# Editing a nanobody against a Rhodobium surface antigen protein

The target is a surface antigen domain-containing protein from Rhodobium.

Target sequence: MTIRHHPFATALLVAASLGLAGCSGEPDEDDMEEALRRDPMMSRLAEVTANQPVPQGRETTAEAYLDSLSVNKSGCAEARGAPGYVCDFKMTIGTNRSNMRSDRPGKGRFFQADDGWTYQEMR

Starting nanobody, numbered sequentially along its chain: QVQLVESGGGSAQPGGSLRLSCAVSGSTRFIKEAGWFRQAPGKQRELVARIIKRGKKTNYADSVKGRFTISRDNGWNTVYLQSNSLKPEDSAVYYCNVRALDPDTFETEDYWGQGTQVTVSS

A model of the two together, with the target as the first chain:
């Protein structure tokens, strides 16, 4: 009886997924992108980048630059002494052809505030 | 940049259910929205359901609200349409659509699948 429970590992994984999906609170990559998009430093970067003079005129708008933001989540752990999760991730913004591309690792705390997911960079 | 392949279409009886799947190949990182559209013979293609990445919002045509549910996996590699309480009026070719930023031009592009037939008999 007990050993045959392991053939139901798929069912246990499904049950664990259901339990975690409803109650985990951990941000997914879309949540992390929204938090980073609203980060004041990211907004400032996008504004400066969109106003850069280029040989053919402006490359993009700040909104379009922010739309190229992409996050690959490496992992999260519950924050200690604060709400939310400390997550490691890789972040890409811009494109190869825009000459404004930036690729970098990131680490910080993600938590839900009244306006949605919010990001605080770790030192 | 992305390619879309629908599956899960077929025949159903009134009151039945079908789950449509849209496999997304290529880079999904720049997807802004995904949706399902349908076209019945002699009619214009119409929106059925849409899921928007920013804000995790969904929109439904009035004719399917409460019966159809759009969803996707975490990586946007598959987009689903769970179609319950099917009616003969739901018979159509269903198309998956993705709107994604072209990373080379910063322009939003529409990508379409080839469609999958749904037929609800009377």
């Amino acid at each position: 009886m007990t050993i045959r429970h392991h053939p139901f590992a798929t069912a246990l994984l499904v049950a664990a997924s259901l339990g975690l999906a409803g109650c985990s609170g951990e941000p997914d990559e879309d949540d992390m992108e929204e938090a980073l998009r609203r980060d004041p430093m990211m907004s400032r970067l996008a504004e400066v980048t969109a106003n850069q003079p280029v040989p053919q005129g402006r490359e993009t708008t700040a909104e379009a630059y922010l739309d190229s933001l992409s996050v690959n989540k490496s992992g999260c752990a519950e924050a200690r002494g604060a709400p939310g999760y400390v997550c490691d991730f890789k972040m890409t913004i811009g494109t190869n052809r825009s000459n404004m591309r930036s690729d970098r690792p990131g680490k910080g705390r993600f938590f839900q505030a009244d306006d949605g997911w919010t990001y605080q960079e770790m030192r | 940049q992305v390619q879309l392949v629908e599956s899960g279409g077929g025949s159903a009886q009134p009151g039945g259910s079908l789950r449509l799947s849209c496999a997304v190949s290529g880079s999904t990182r720049f997807i802004k929205e995904a949706g399902w559209f349908r076209q019945a013979p002699g009619k214009q293609r119409e929106l059925v359901a849409r899921i928007i990445k920013r804000g995790k919002k969904t929109n439904y045509a009035d004719s399917v609200k409460g019966r159809f549910t759009i969803s996707r996996d975490n990586g946007w590699n598959t987009v689903y349409l769970q179609s319950n309480s099917l009616k003969p009026e739901d018979s159509a070719v269903y198309y998956c659509n993705v709107r994604a930023l072209d990373p080379d031009t910063f322009e939003t592009e529409d990508y379409w699948g080839q469609g999958t037939q749904v037929t609800v008999s009377s």

Every structure and outcome here is a computed prediction, and none comes from measurement.

## Phenylalanine 30 to glycine

Problem: In the binder's CDR1 loop, Phe30 rests against target Ser68. What happens when glycine removes the side chain?

Solution: Predicted binding is about the same, and the starting design remains the current lead. Gly30 only grazes target Asp67. Binder Glu107 gains a salt bridge to target Arg58, while binder Pro103 loses its packing against target Thr95. The ring appears dispensable.

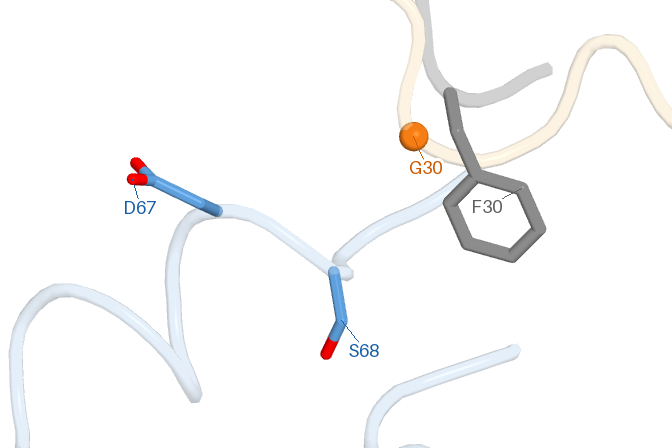
Phenylalanine 30 to glycine near target Asp67 and Ser68, with the old side chain gray, the new residue orange and target residues blue. Dashes in these pictures mark polar contacts in a single prediction; a bond that most other predictions lack is treated as absent in the text.

## Proline 103 to leucine

Problem: Pro103, in the binder's CDR3, lies against target Thr95 and hydrogen bonds to it through the backbone. How does leucine compare?

Solution: The mutant is predicted to bind better and becomes the current lead. Leu103 nestles against target Ser68, Asn96 and Arg101, and its backbone pairs with that of Asn96. Binder Asp104 also gains a hydrogen bond to Asn96. Leucine probably helps by reaching farther and supplying the backbone NH that proline lacks.

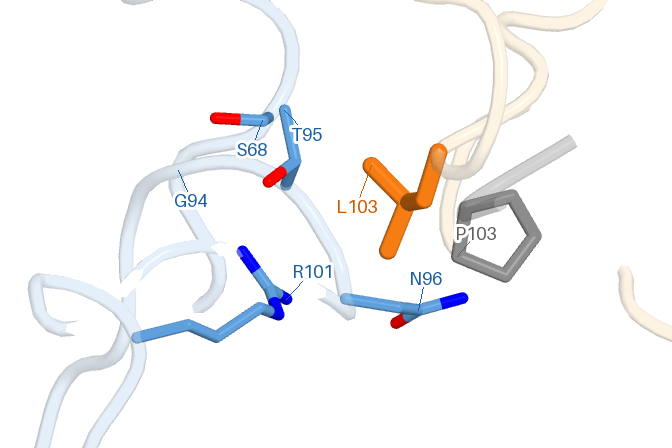
Proline 103 to leucine, with target Ser68, Thr95, Asn96 and Arg101.

## Lysine 53 to tyrosine

Problem: Lys53, in the binder's CDR2, forms salt bridges with Asp30 and Glu33 on a target helix. What does tyrosine do here?

Solution: The modelled interaction gets weaker, so lysine stays. The mutant cannot be placed reliably on the target, but losing a positive charge beside acidic residues is a plausible cause.

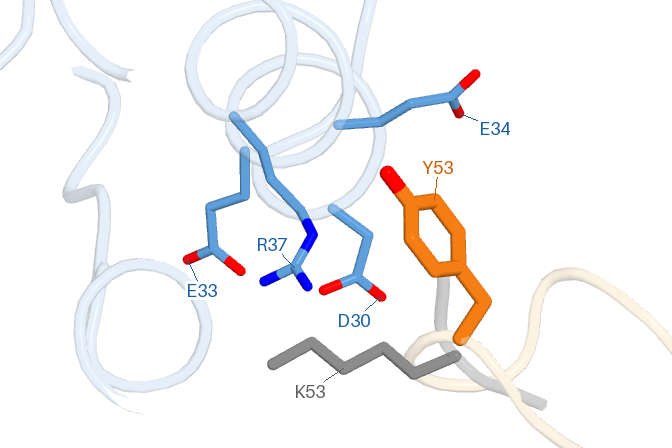
Lysine 53 to tyrosine, with target Asp30, Glu33, Glu34 and Arg37.

## Glutamate 107 to serine

Problem: Binder Glu107, in CDR3, has no lasting contact with the target. Does a change to serine matter?

Solution: Expected binding hardly changes, and the edit is not kept. Ser107 merely brushes target Arg58, suggesting a peripheral position.

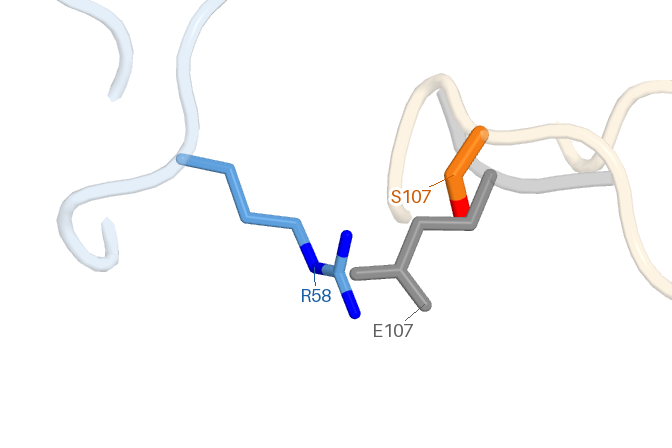
Glutamate 107 to serine, with target Arg58.

## Leucine 103 to glutamine

Problem: Binder Leu103 touches target Ser68, Asn96 and Arg101 and pairs with the Asn96 backbone. How does polar glutamine fare?

Solution: This edit is expected to hurt and is dropped. The binder shifts, and Gln103 contacts target Thr95 instead. Binder Asp104 trades its hydrogen bond to target Asn96 for a salt bridge to Arg97. Leucine's nonpolar bulk may be what seats the loop against Asn96.

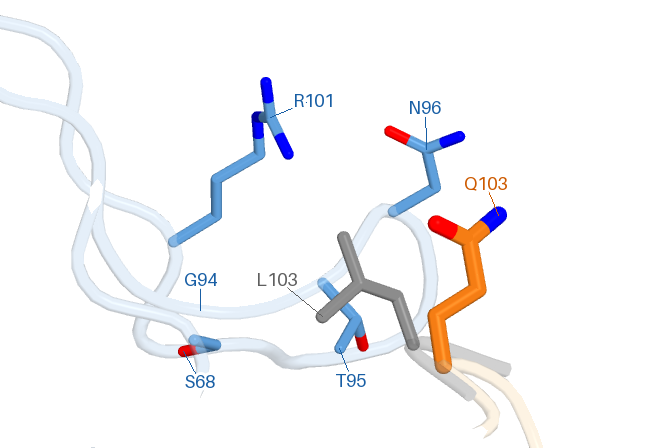
Leucine 103 to glutamine, with target Ser68, Thr95, Asn96 and Arg101.

## Phenylalanine 106 to glutamine

Problem: Binder Phe106, in CDR3, sits among target Thr60, Tyr65, Ser68, Gly94 and Thr95. What follows when glutamine replaces it?

Solution: The modelled interaction gets much stronger, making this mutant the current lead. Gln106 hydrogen bonds to target Thr60, Thr95 and the Glu59 backbone, while fitting against both threonines, Ala64 and Arg97. Its amide likely satisfies polar groups that a phenyl ring can only cover.

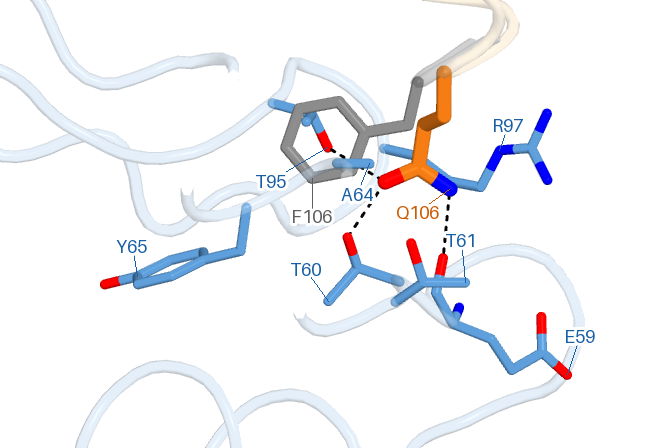
Phenylalanine 106 to glutamine, with target Glu59, Thr60, Ala64, Thr95 and Arg97.

## Aspartate 104 to tyrosine

Problem: Binder Asp104, in CDR3, lies against target Asn96, hydrogen bonds to it and makes a backbone hydrogen bond to target Arg97. What is tyrosine's effect?

Solution: The mutant is predicted to bind worse and is set aside. Tyr104 keeps the Arg97 bond but loses Asn96, perhaps because its ring is too large for that close polar contact.

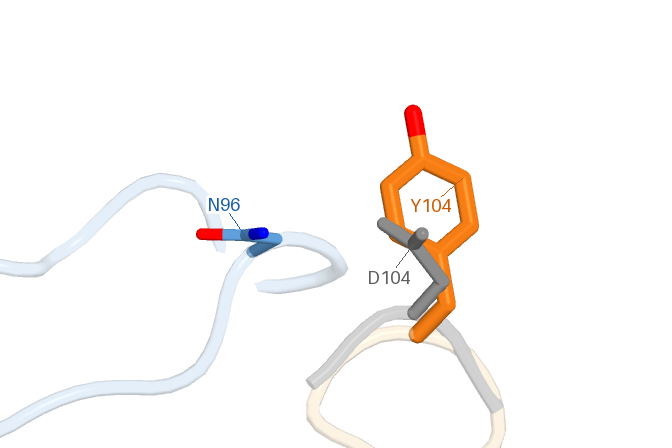
Aspartate 104 to tyrosine, with target Asn96.

## Phenylalanine 30 to tyrosine, aspartate 104 to histidine, threonine 105 to tryptophan

Problem: Binder Phe30 touches target Ser68, binder Asp104 bonds to target Asn96 and Arg97, and its neighbor Thr105 skims Arg97. What do these aromatic replacements do together?

Solution: They are expected to hurt greatly, and none is kept. Tyr30 and His104 make only faint contacts, while Trp105 rests on target Arg58 with a backbone hydrogen bond. Loosening the hold on Asn96 may contribute, but the edits' effects cannot be separated.

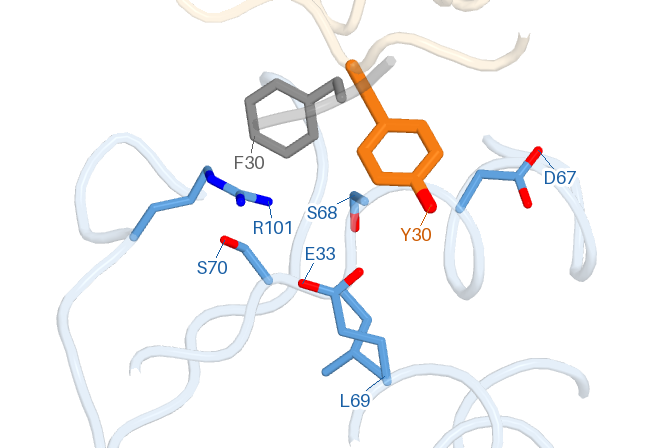
Phenylalanine 30 to tyrosine, with target Asp67, Ser68 and Leu69.

## Leucine 101 to glutamine

Problem: Binder Leu101, in CDR3, leans on Asp67 and Ser68 of a target helix. How does an amide compare?

Solution: The modelled interaction gets much weaker, so leucine remains. Gln101 hydrogen bonds to the target backbone at Ala64 and Ser68, but binder Leu103 loses packing against target Asn96, and binder Asp104 loses its bond to target Arg97. The new bonds apparently do not repay the disturbance along the loop.

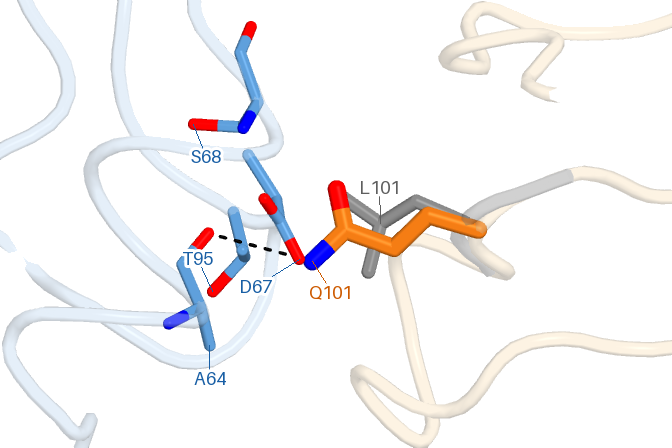
Leucine 101 to glutamine, with target Ala64, Asp67 and Ser68.

## Lysine 56 to asparagine

Problem: Binder Lys56, in CDR2, forms salt bridges with target Asp28 and Asp31. What changes with asparagine?

Solution: This mutant is predicted to bind worse, and the current lead stands. Asn56 finds no stable partner, although binder Lys53 gains a salt bridge to target Asp30. Asparagine probably lacks the necessary charge and reach.

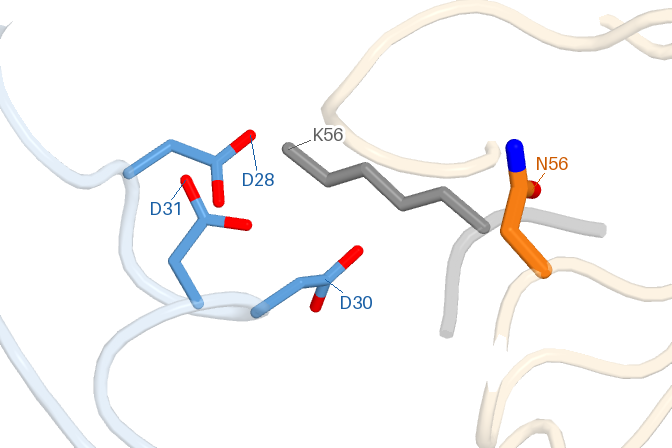
Lysine 56 to asparagine, with target Asp28, Asp30 and Asp31.

## Threonine 28 to isoleucine, leucine 101 to phenylalanine, glutamine 106 to phenylalanine

Problem: Binder Thr28, in CDR1, has no regular target contact. Binder Leu101 touches target Asp67 and Ser68, and binder Gln106 bonds to target Glu59, Thr60 and Thr95. How does this more hydrophobic combination fare?

Solution: It is predicted to bind far worse and is discarded. The pose shifts, Ile28 remains unengaged, and both rings lie against the target around Ala64. Losing Gln106's hydrogen bonds is a likely contributor, though this mutant does not isolate it.

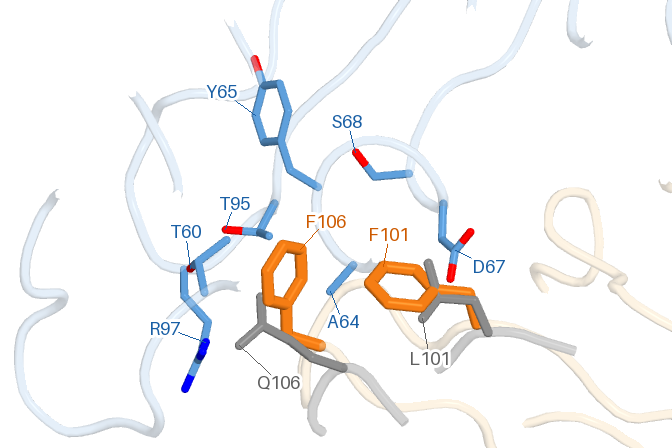
Glutamine 106 to phenylalanine and leucine 101 to phenylalanine, with target Thr60, Ala64, Asp67, Ser68 and Thr95.

## Glutamine 106 to leucine

Problem: Binder Gln106 both touches and hydrogen bonds to target Thr60 and Thr95. What happens with similarly sized leucine?

Solution: The edit is expected to hurt badly, so glutamine stays. Leu106 still fits against target Thr60, Ala64 and Thr95 but makes no hydrogen bonds to them. This suggests that filling the space is not enough.

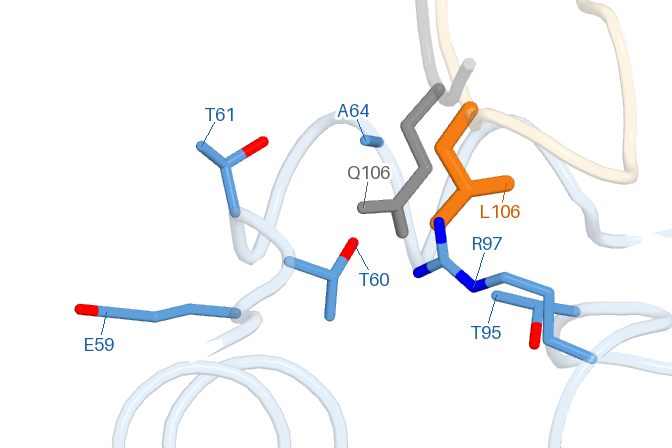
Glutamine 106 to leucine, with target Glu59, Thr60, Ala64 and Thr95.

## Aspartate 104 to serine

Problem: Binder Asp104 engages target Asn96 and Arg97. How does a smaller polar residue compare?

Solution: The modelled interaction gets weaker, and aspartate is retained. Ser104 hydrogen bonds to Asn96 but loses the packing there and the backbone bond to Arg97. Serine may be too short to maintain the whole contact.

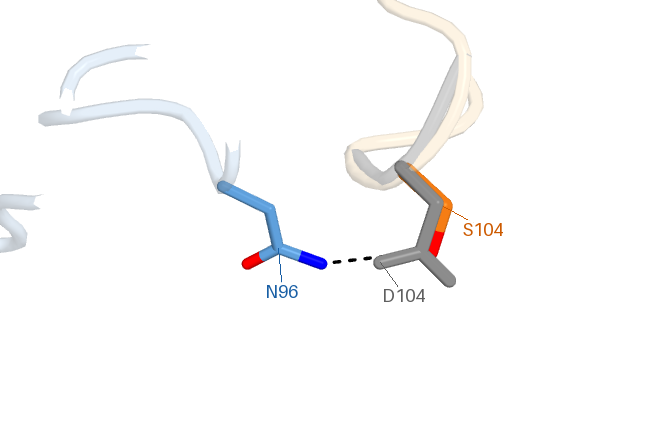
Aspartate 104 to serine, with target Asn96.

## Phenylalanine 30 to tryptophan, glycine 55 to arginine, aspartate 104 to asparagine

Problem: Binder Phe30 meets target Ser68, Gly55 in CDR2 grazes target Glu34, and binder Asp104 holds target Asn96 and Arg97. What is the effect of changing all three?

Solution: Predicted binding stays about level, and the current lead is unchanged. Trp30 adds a hydrogen bond to the Ser68 backbone, and Asn104 preserves aspartate's contacts. Arg55 forms a salt bridge with Glu34 but approaches positively charged target Arg38, while binder Arg29 loses its bond to target Ser70. Gains and losses may cancel.

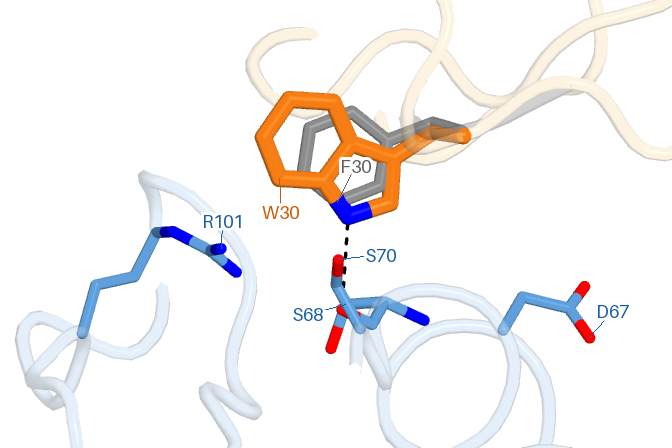
Phenylalanine 30 to tryptophan, with target Asp67, Ser68 and Ser70 and the old binder laid onto the new pose.

## Phenylalanine 30 to tyrosine

Problem: Binder Phe30 rests on target Ser68. What does tyrosine do as the only edit?

Solution: The modelled interaction is essentially unchanged, and the edit is not adopted. Tyr30 also rests on Ser68, and its hydroxyl seems to add nothing.

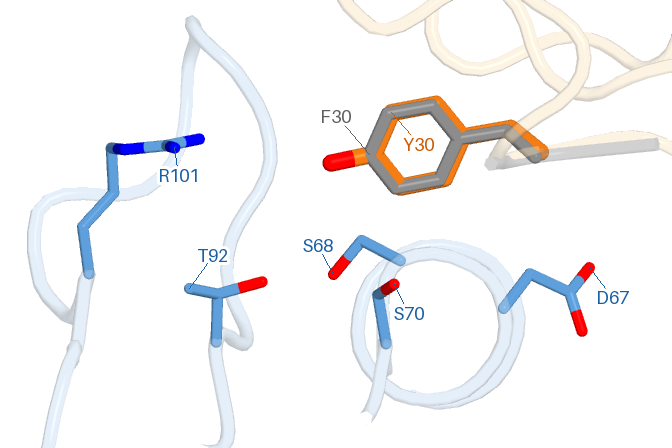
Phenylalanine 30 to tyrosine, with target Asp67, Ser68 and Ser70.

## Glycine 55 to glutamine, lysine 56 to asparagine, threonine 105 to valine

Problem: Binder Gly55 and Thr105 lightly touch target Glu34 and Arg97, respectively, while binder Lys56 pairs with target Asp28 and Asp31. What do these edits do jointly?

Solution: The mutant is predicted to bind far worse and is dropped. Its placement is too uncertain for contacts to explain the result. The Lys56 edit is unfavorable alone, so it probably accounts for part of the loss.

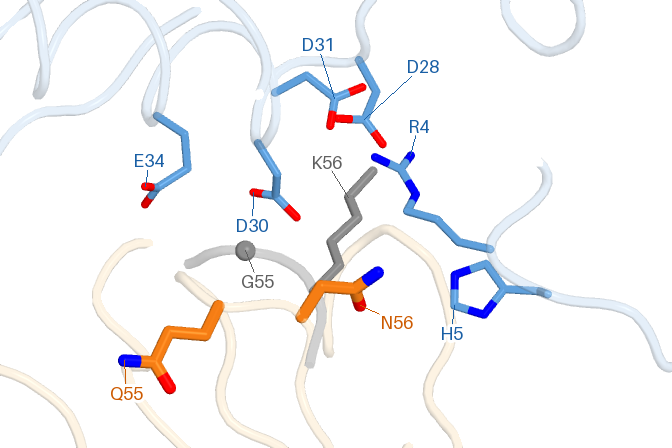
Lysine 56 to asparagine and glycine 55 to glutamine, with target Asp28, Asp31 and Glu34.

## Leucine 103 to tyrosine

Problem: In the current lead, Leu103 lies against target Thr95, Asn96 and Arg101 and pairs with the Asn96 backbone. How does tyrosine fare?

Solution: The modelled interaction gets far weaker, so leucine is kept. No dependable pose emerges, and crowding by the larger ring is only a guess.

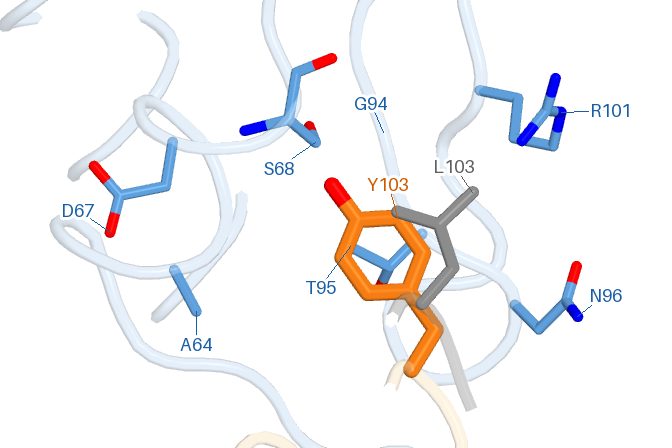
Leucine 103 to tyrosine, with target Ser68, Thr95, Asn96 and Arg101.

## Arginine 29 to lysine, phenylalanine 30 to glutamine, arginine 54 to isoleucine

Problem: In CDR1, Arg29 hydrogen bonds to target Ser70 and Thr92 near target Arg101, and Phe30 touches target Ser68. In CDR2, Arg54 lies against target Arg37. What comes of replacing them together?

Solution: The combination is expected to help and becomes the current lead. Lys29 forms a salt bridge with target Glu29 and hydrogen bonds to target Asn72 and the Val71 backbone. Gln30 bonds to the Ser68 backbone, and Ile54 settles against target Glu33, Glu34 and Arg37. Less repulsion from target Arg37 and Arg101 may add to these gains, but no single edit can be credited.

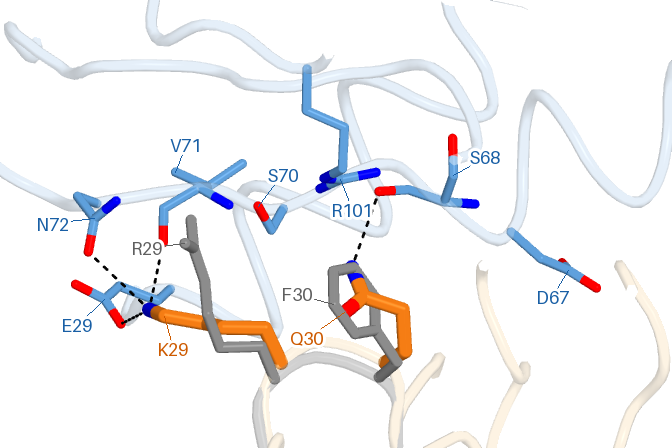
Arginine 29 to lysine and phenylalanine 30 to glutamine, with target Glu29, Ser68, Ser70, Val71 and Asn72.

## The resulting design

The best design carries Lys29, Gln30, Ile54, Leu103 and Gln106. It is predicted to bind far better than the start, with a confidently modelled interface.

Final sequence: QVQLVESGGGSAQPGGSLRLSCAVSGSTKQIKEAGWFRQAPGKQRELVARIIKIGKKTNYADSVKGRFTISRDNGWNTVYLQSNSLKPEDSAVYYCNVRALDLDTQETEDYWGQGTQVTVSS

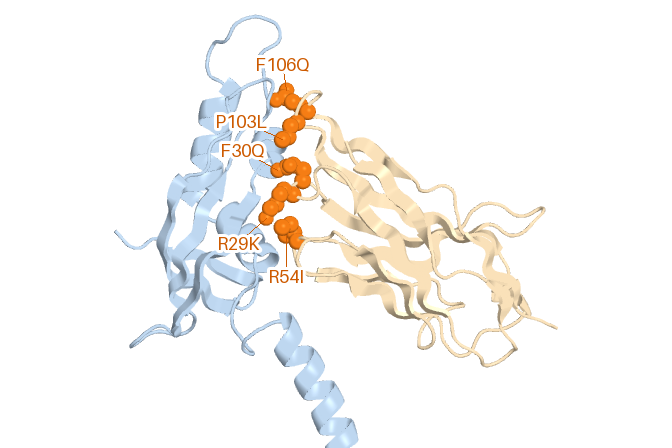
The final complex, with the target pale blue, the binder pale orange and side chains that differ from the start as orange spheres.

## What does this target want from a binder?

The predictions favor positive side chains facing the target's acidic residues. Binder Lys29, Lys53, Lys56 and framework Arg72 pair with the target's stretch from Asp28 to Glu33, where binder Trp76 adds a hydrogen bond. Binder Lys32 pairs with target Asp67. Beside target Arg37, the favored design has nonpolar Ile54, though that edit is tested only in combination.

In CDR3, they favor leucine at 101 against the target helix, leucine at 103 with backbone pairing to target Asn96, and glutamine at 106 to hydrogen bond with target Thr60 and Thr95. Binder position 104 suits aspartate, and possibly the similarly shaped asparagine. Positions 30 and 107 appear tolerant.

The predictions argue against removing the binder's charge at 53 or 56, placing glutamine at 101 or 103, putting tyrosine at 103 or 104, shrinking 104 to serine, or making 106 hydrophobic.